# A nanobody against a Hyphomicrobiales peptidyl-prolyl cis-trans isomerase

The surface this nanobody covers on the isomerase combines a hydrophobic patch, formed by strands and loops, with a polar rim.

Target sequence: MTEVKNGDVVRMHYTAKLADGSVIDSSEGRQPLEFKVGAGKVIAGLDRQIAGMAIGETNTVTIPADEAYGPRDDTKVQIIPRSAVPEDVEVGTRLQHTASDGRQTAVTVTRVENEQVTVDTNHPLAGQDLVVDVTVVEILRP

Starting nanobody: EVQLVESGGGVVQPGGSLRLSCVASRITLSTTGTAWYRQTPGNQRDWLATILATGRIYYADSVKGRFTVSRDNAKNTVYLQMNSLRPEDTALYYCRDFMLGYWGQGTLVTVSS

All structures and binding effects described here come from computation, and none has been measured. Residues are numbered sequentially along each chain, without an antibody numbering scheme. Every mutation is in the nanobody, and each design is built on and compared with the best so far, the incumbent.

## CDR1 and the flanks of CDR3

Design 1 combines T31W, A53N and R96I and ranks far worse than the start. Originally, the backbones of Thr31 (CDR1) and Ala53 (CDR2) hydrogen-bond to target Tyr14 and Asp25, respectively, while Arg96 (CDR3) bonds to the backbone of target Ala68. The variant has no reliable pose. Larger side chains may crowd the backbone contacts, and isoleucine cannot replace arginine's bond.

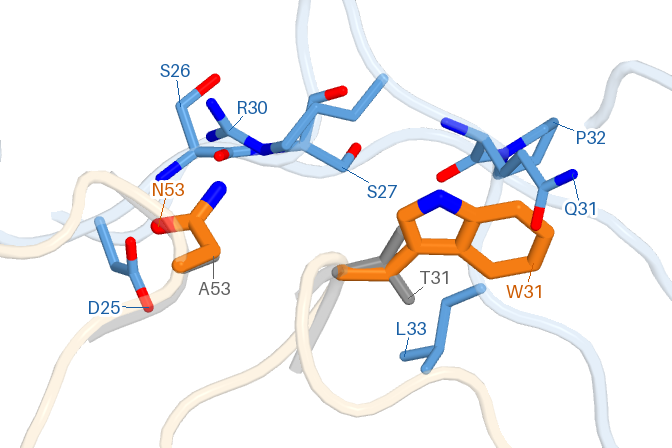
A53N and T31W overlaid on the starting pose near target Asp25, Arg30 and Gln31, with old side chains gray, new ones orange and target residues blue. Dashes in these pictures mark polar contacts in a single prediction; a bond that most other predictions lack is treated as absent in the text.

Design 2, with S30F and R96F, is also a large predicted loss. The backbone of CDR1 Ser30 had bonded to target Arg30. Both mutations exchange polar side chains for aromatic rings, but without a credible complex their effects cannot be separated.

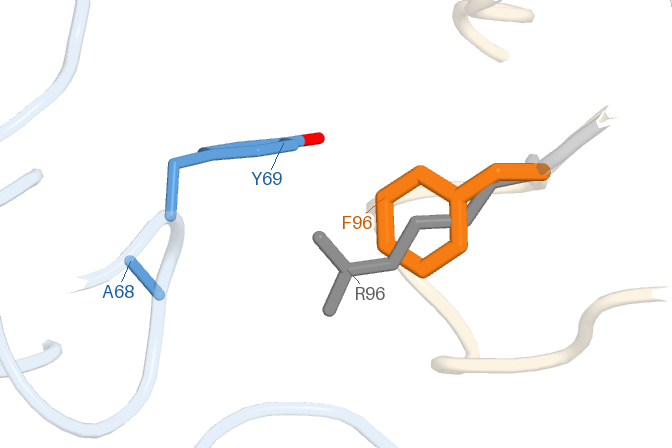
R96F overlaid on the starting pose beside target Ala68 and Tyr69.

R96T, G101R and Y102F, all in CDR3, make design 3 rank far worse. Gly101 had grazed target Ile43 and Tyr102 had rested against target Lys41, so the new arginine could bring bulk and charge near that lysine. No pose is established. These designs all remove Arg96, which suggests a role for it, though it never changes alone.

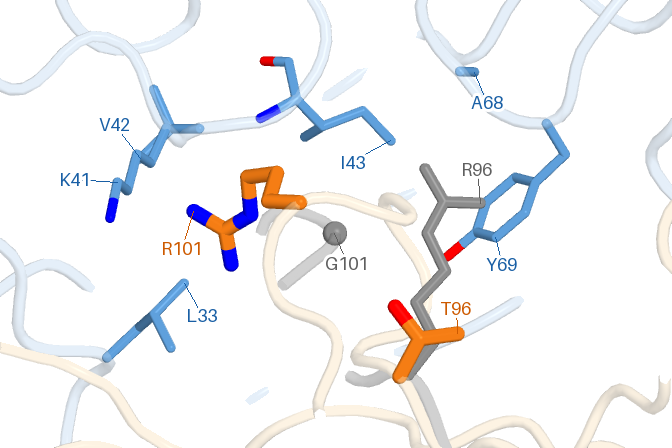
G101R and R96T overlaid on the starting pose near target Lys41, Ile43 and Ala68.

## The hydrophobic patch and the Asp25 rim

Design 4 introduces T31N, T54N and M99W and is predicted to strengthen binding. In CDR3, Met99 lay against target Tyr14 and Val132. Trp99 also reaches target Leu33 and Ile43, hydrogen-bonds to Tyr14 and takes over the backbone bond to Ile43 from nanobody Leu100. Its broad ring plausibly fills the patch better.

Both asparagines keep the threonines' contacts and add hydrogen bonds to the target backbone: Asn31 to Gln31 and Pro32, and CDR2 Asn54 to Ile24. Elsewhere, a salt bridge from nanobody Asp46 to target Lys76 disappears. The mutations share the credit and all carry forward.

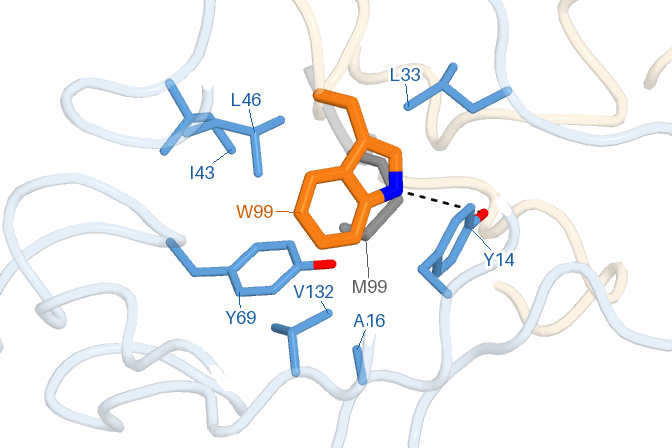
M99W among target Tyr14, Leu33, Ile43 and Val132.

With A53S, N54S and W99Y, design 5 ranks far below the new incumbent and cannot be placed with confidence. The serines alter the CDR2 turn at target Ile24 and Asp25, while tyrosine offers the hydrophobic patch a smaller ring and a hydroxyl. Either change could be costly.

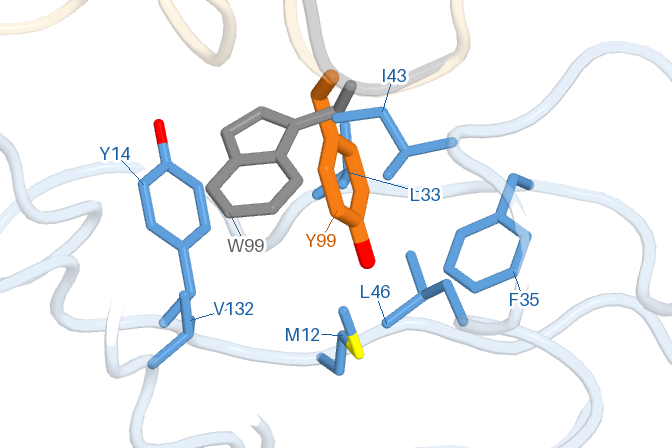
W99Y overlaid on the incumbent's pose among target Tyr14, Leu33 and Ile43.

Design 6 pairs A53G with L100F for a predicted gain. Gly53 keeps the backbone bond to target Asp25 and adds one to target Arg30, perhaps because losing the methyl group allows a closer approach. In CDR3, Phe100 retains leucine's packing against target Phe35 and Val42 and extends to Leu33. The pose also shifts, with nanobody Arg56 meeting target Val23 and Ile24, so the benefit may be distributed. Both mutations are kept.

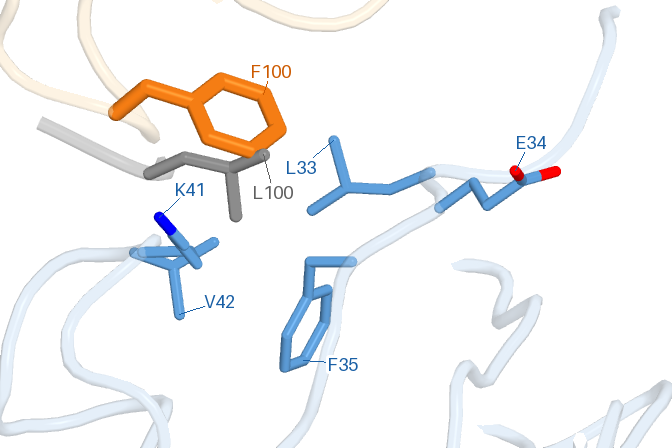
L100F beside target Leu33, Phe35 and Val42.

## CDR2 and the surface around Tyr69

T50K and G53A, in design 7, are predicted to weaken binding greatly. CDR2 Thr50 had hydrogen-bonded to target His123, a site where a long, charged lysine may not fit. No dependable pose emerges. Since earlier incumbents accommodated Ala53, lysine is the likelier source of disruption.

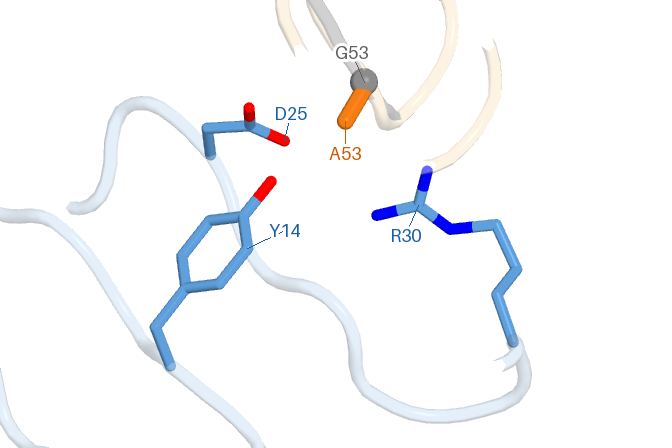
G53A overlaid on the incumbent's pose near target Asp25 and Arg30.

Design 8 carries G53S and F98H and ranks far worse. In the incumbent, CDR3 Phe98 nestles against target Ile43, Ala68, Tyr69 and Leu130. Histidine is more polar than this setting would seem to favor, and serine adds a side chain where Gly53 meets the rim. The variant's placement is unresolved.

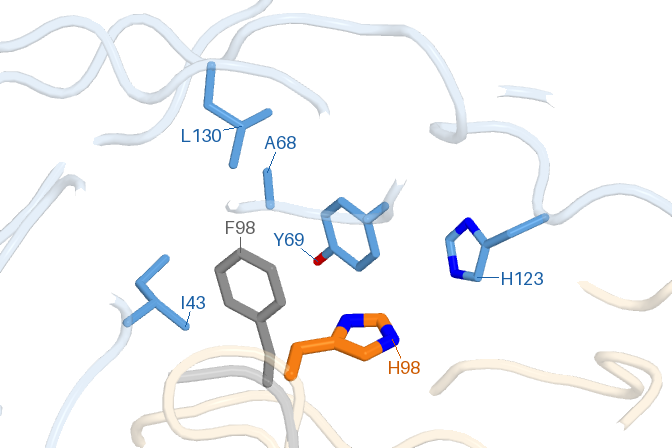
F98H overlaid on the incumbent's pose near target Ile43, Tyr69 and Leu130.

Design 9, S30A with F98H, ranks worse. Ala30 loses serine's backbone bond and only brushes target Arg30. His98 stays against target Ala68 and Tyr69 but gives up Ile43 and Leu130, consistent with poorer hydrophobic packing. Because a pose survives with His98 here, G53S probably contributed to the larger loss in design 8.

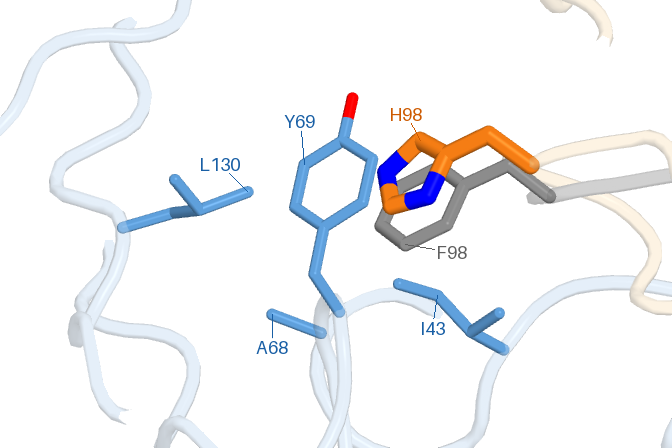
F98H with target Ile43, Ala68, Tyr69 and Leu130.

A large predicted loss follows L52V, N54Y and F98Y in design 10. CDR2 Leu52 had leaned on target Ile24 and Asp25, which the shorter valine may struggle to reach. Tyr54 removes the amide at that rim, and Tyr98 brings a hydroxyl to a largely nonpolar site. The modelled complex is too uncertain to distinguish these explanations.

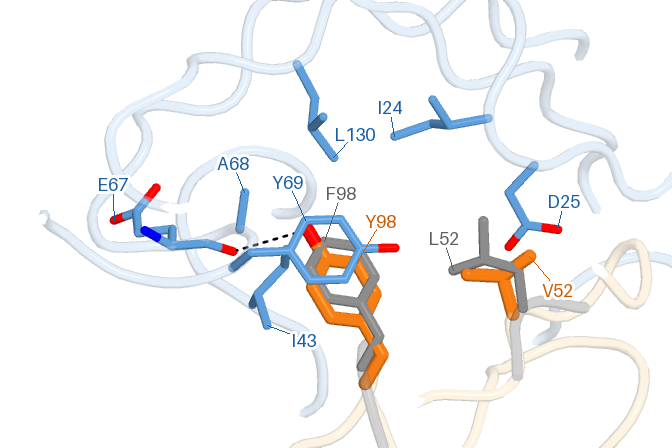
F98Y and L52V with target Ile24, Asp25, Ala68 and Tyr69.

Design 11 makes N31D and L52N and ranks far worse, without a trustworthy pose. Aspartate lacks the amide donor with which Asn31 presumably engages the backbone carbonyls of target Gln31 and Pro32. Asn52, meanwhile, puts a polar group where leucine supplied packing.

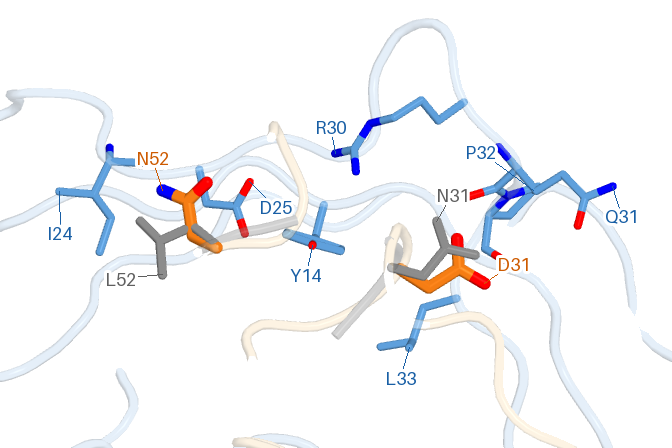
N31D and L52N overlaid on the incumbent's pose near target Ile24, Asp25, Gln31 and Pro32.

Design 12 (N54Q, Y58R and Y102F) is predicted to weaken binding sharply and has no clear docking position. Glutamine may overshoot the backbone of target Ile24, and arginine removes the CDR2 ring that rested on target Pro124. Tyr102 has no persistent target contact in this incumbent, so contacts say little about its replacement.

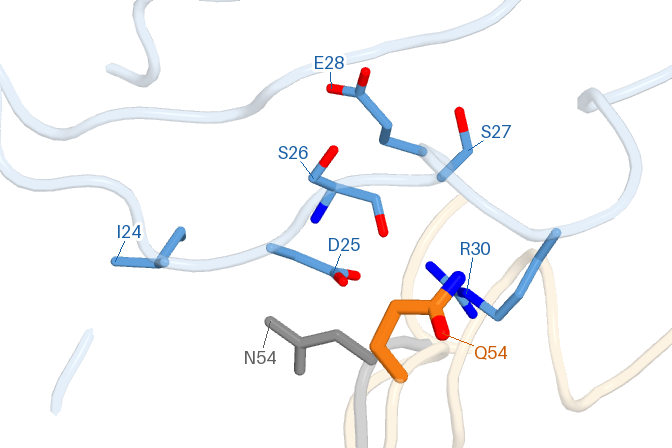
N54Q overlaid on the incumbent's pose beside target Ile24 and Asp25.

## CDR1 and the core contacts

Design 13, with T28N and T32S in CDR1, ranks better. Neither position touches the target consistently, before or after. Elsewhere, nanobody Leu52 trades target Ile24 for Tyr69, framework Asp61 forms hydrogen bonds with target Thr108, and nanobody Arg56 loses its bond to target Val23. An indirect effect on loop shape is possible, but the contacts do not explain the gain. This design becomes the incumbent.

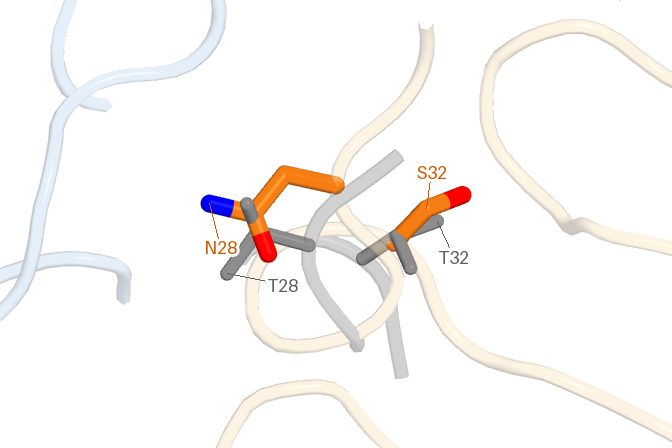
T28N and T32S, with no target residue close enough to be drawn.

N31T and G53Q leave design 14 ranking far worse, with its pose undetermined. Threonine probably forfeits the bonds to target Gln31 and Pro32, yet it was compatible with the starting complex. Suspicion therefore falls more on glutamine, which adds bulk where the Gly53 backbone meets target Asp25 and Arg30.

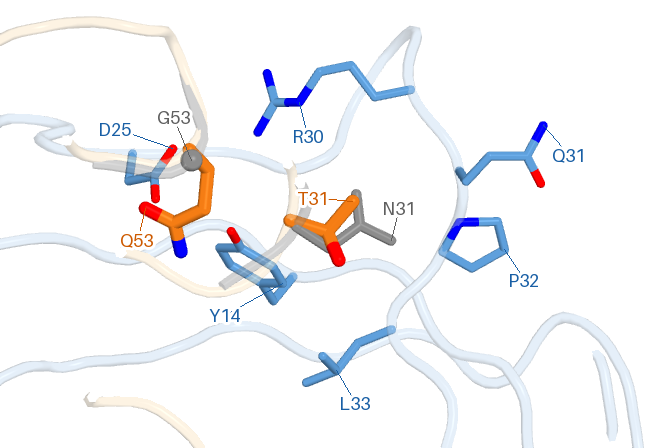
N31T and G53Q overlaid on the incumbent's pose near target Asp25, Arg30 and Gln31.

Design 15 combines N54S and F100L, a large predicted loss. Ser54 hydrogen-bonds to target Asp25 but loses asparagine's packing there and its bond to the Ile24 backbone. Leu100 keeps target Phe35 and Val42 while relinquishing Leu33 and Lys41. Nanobody Asp61 also loses its bonds to target Thr108. Added contacts from Trp99 to target Tyr14 and Ala16 evidently do not compensate for the reduced reach of the smaller side chains.

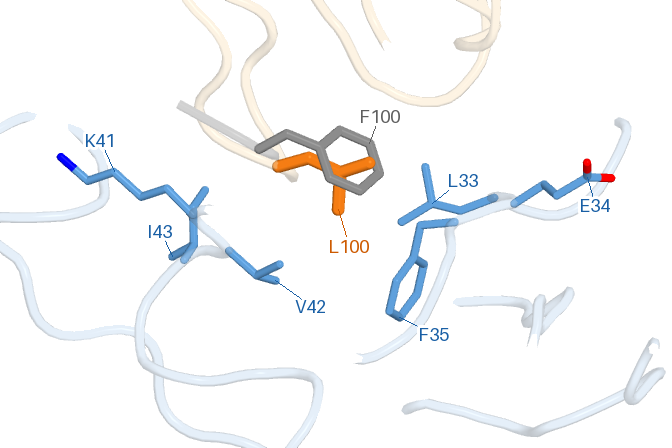
F100L beside target Leu33, Phe35, Lys41 and Val42.

Design 16, with G53Q and N54S, also ranks far worse. Both mutations alter the turn that grips target Ile24, Asp25 and Arg30, and no convincing complex results. Ser54 allowed a pose in design 15, so crowding by Gln53 is again a reasonable inference.

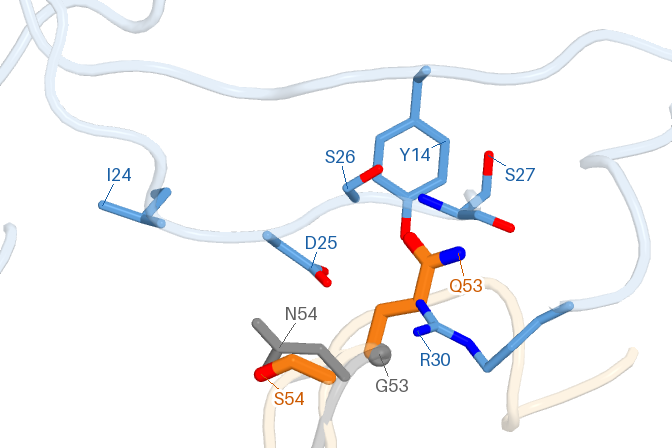
N54S and G53Q overlaid on the incumbent's pose near target Ile24, Asp25 and Arg30.

In design 17, N31T, G53Q and W99L are predicted to weaken binding severely. The incumbent's Trp99 spans target Tyr14, Leu33, Ile43, Leu46, Ile63 and Val132, an area leucine is unlikely to cover. However, the other mutations already left design 14 without a reliable pose, so the same result here reveals little about leucine itself.

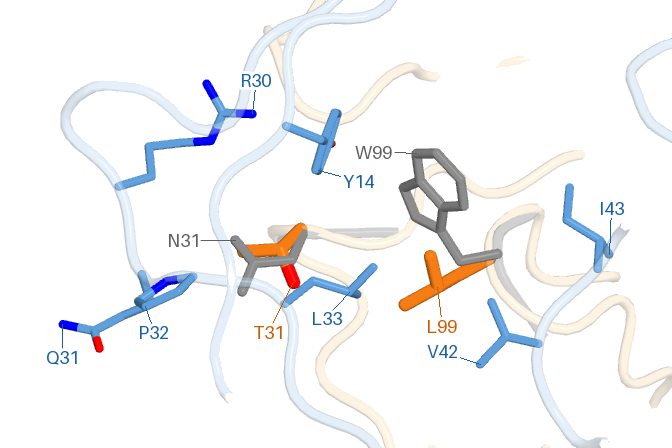
W99L and N31T overlaid on the incumbent's pose near target Tyr14, Gln31, Leu33 and Ile43.

## The interface as a whole

Design 13 is the best overall. It carries T28N, T31N, T32S, A53G, T54N, M99W and L100F, ranks far better than the start and has a confidently predicted interface.

Final nanobody: EVQLVESGGGVVQPGGSLRLSCVASRINLSNSGTAWYRQTPGNQRDWLATILGNGRIYYADSVKGRFTVSRDNAKNTVYLQMNSLRPEDTALYYCRDFWFGYWGQGTLVTVSS

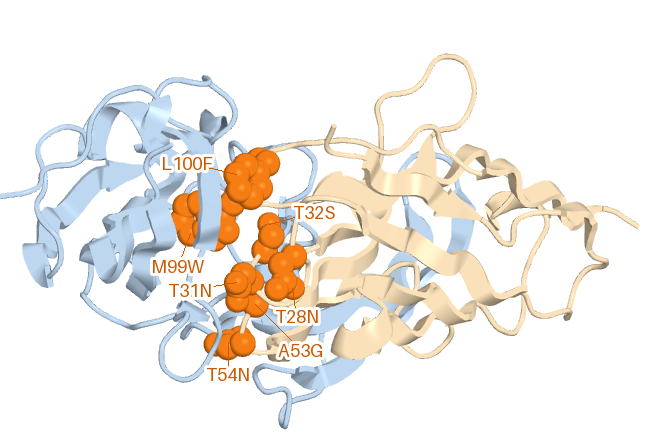
The final complex, with the target pale blue, the nanobody pale orange and side chains that differ from the start as orange spheres.

The predictions favor an aromatic CDR3 over the hydrophobic patch: Phe98 against target Ile43, Tyr69 and Leu130, Trp99 reaching from Tyr14 to Val132, and Phe100 over Leu33, Phe35 and Val42. At the rim, they favor short amides at nanobody positions 31 and 54 that bond to the target backbone, with Gly53 and Leu52 against target Asp25. Nanobody Trp47, Thr50 and Tyr58 cover target His123 to Leu125, and Asp61 forms a salt bridge with target Arg94 and hydrogen bonds with Thr108.

The predictions disfavor bulk at nanobody position 53, smaller or more polar residues at 98 to 100, loss of the asparagines at 31 and 54, and positive charge at 50 or 58. Replacing Leu52 or Arg96 also accompanies losses. Because every design changes several residues together, these preferences remain inferences from combinations.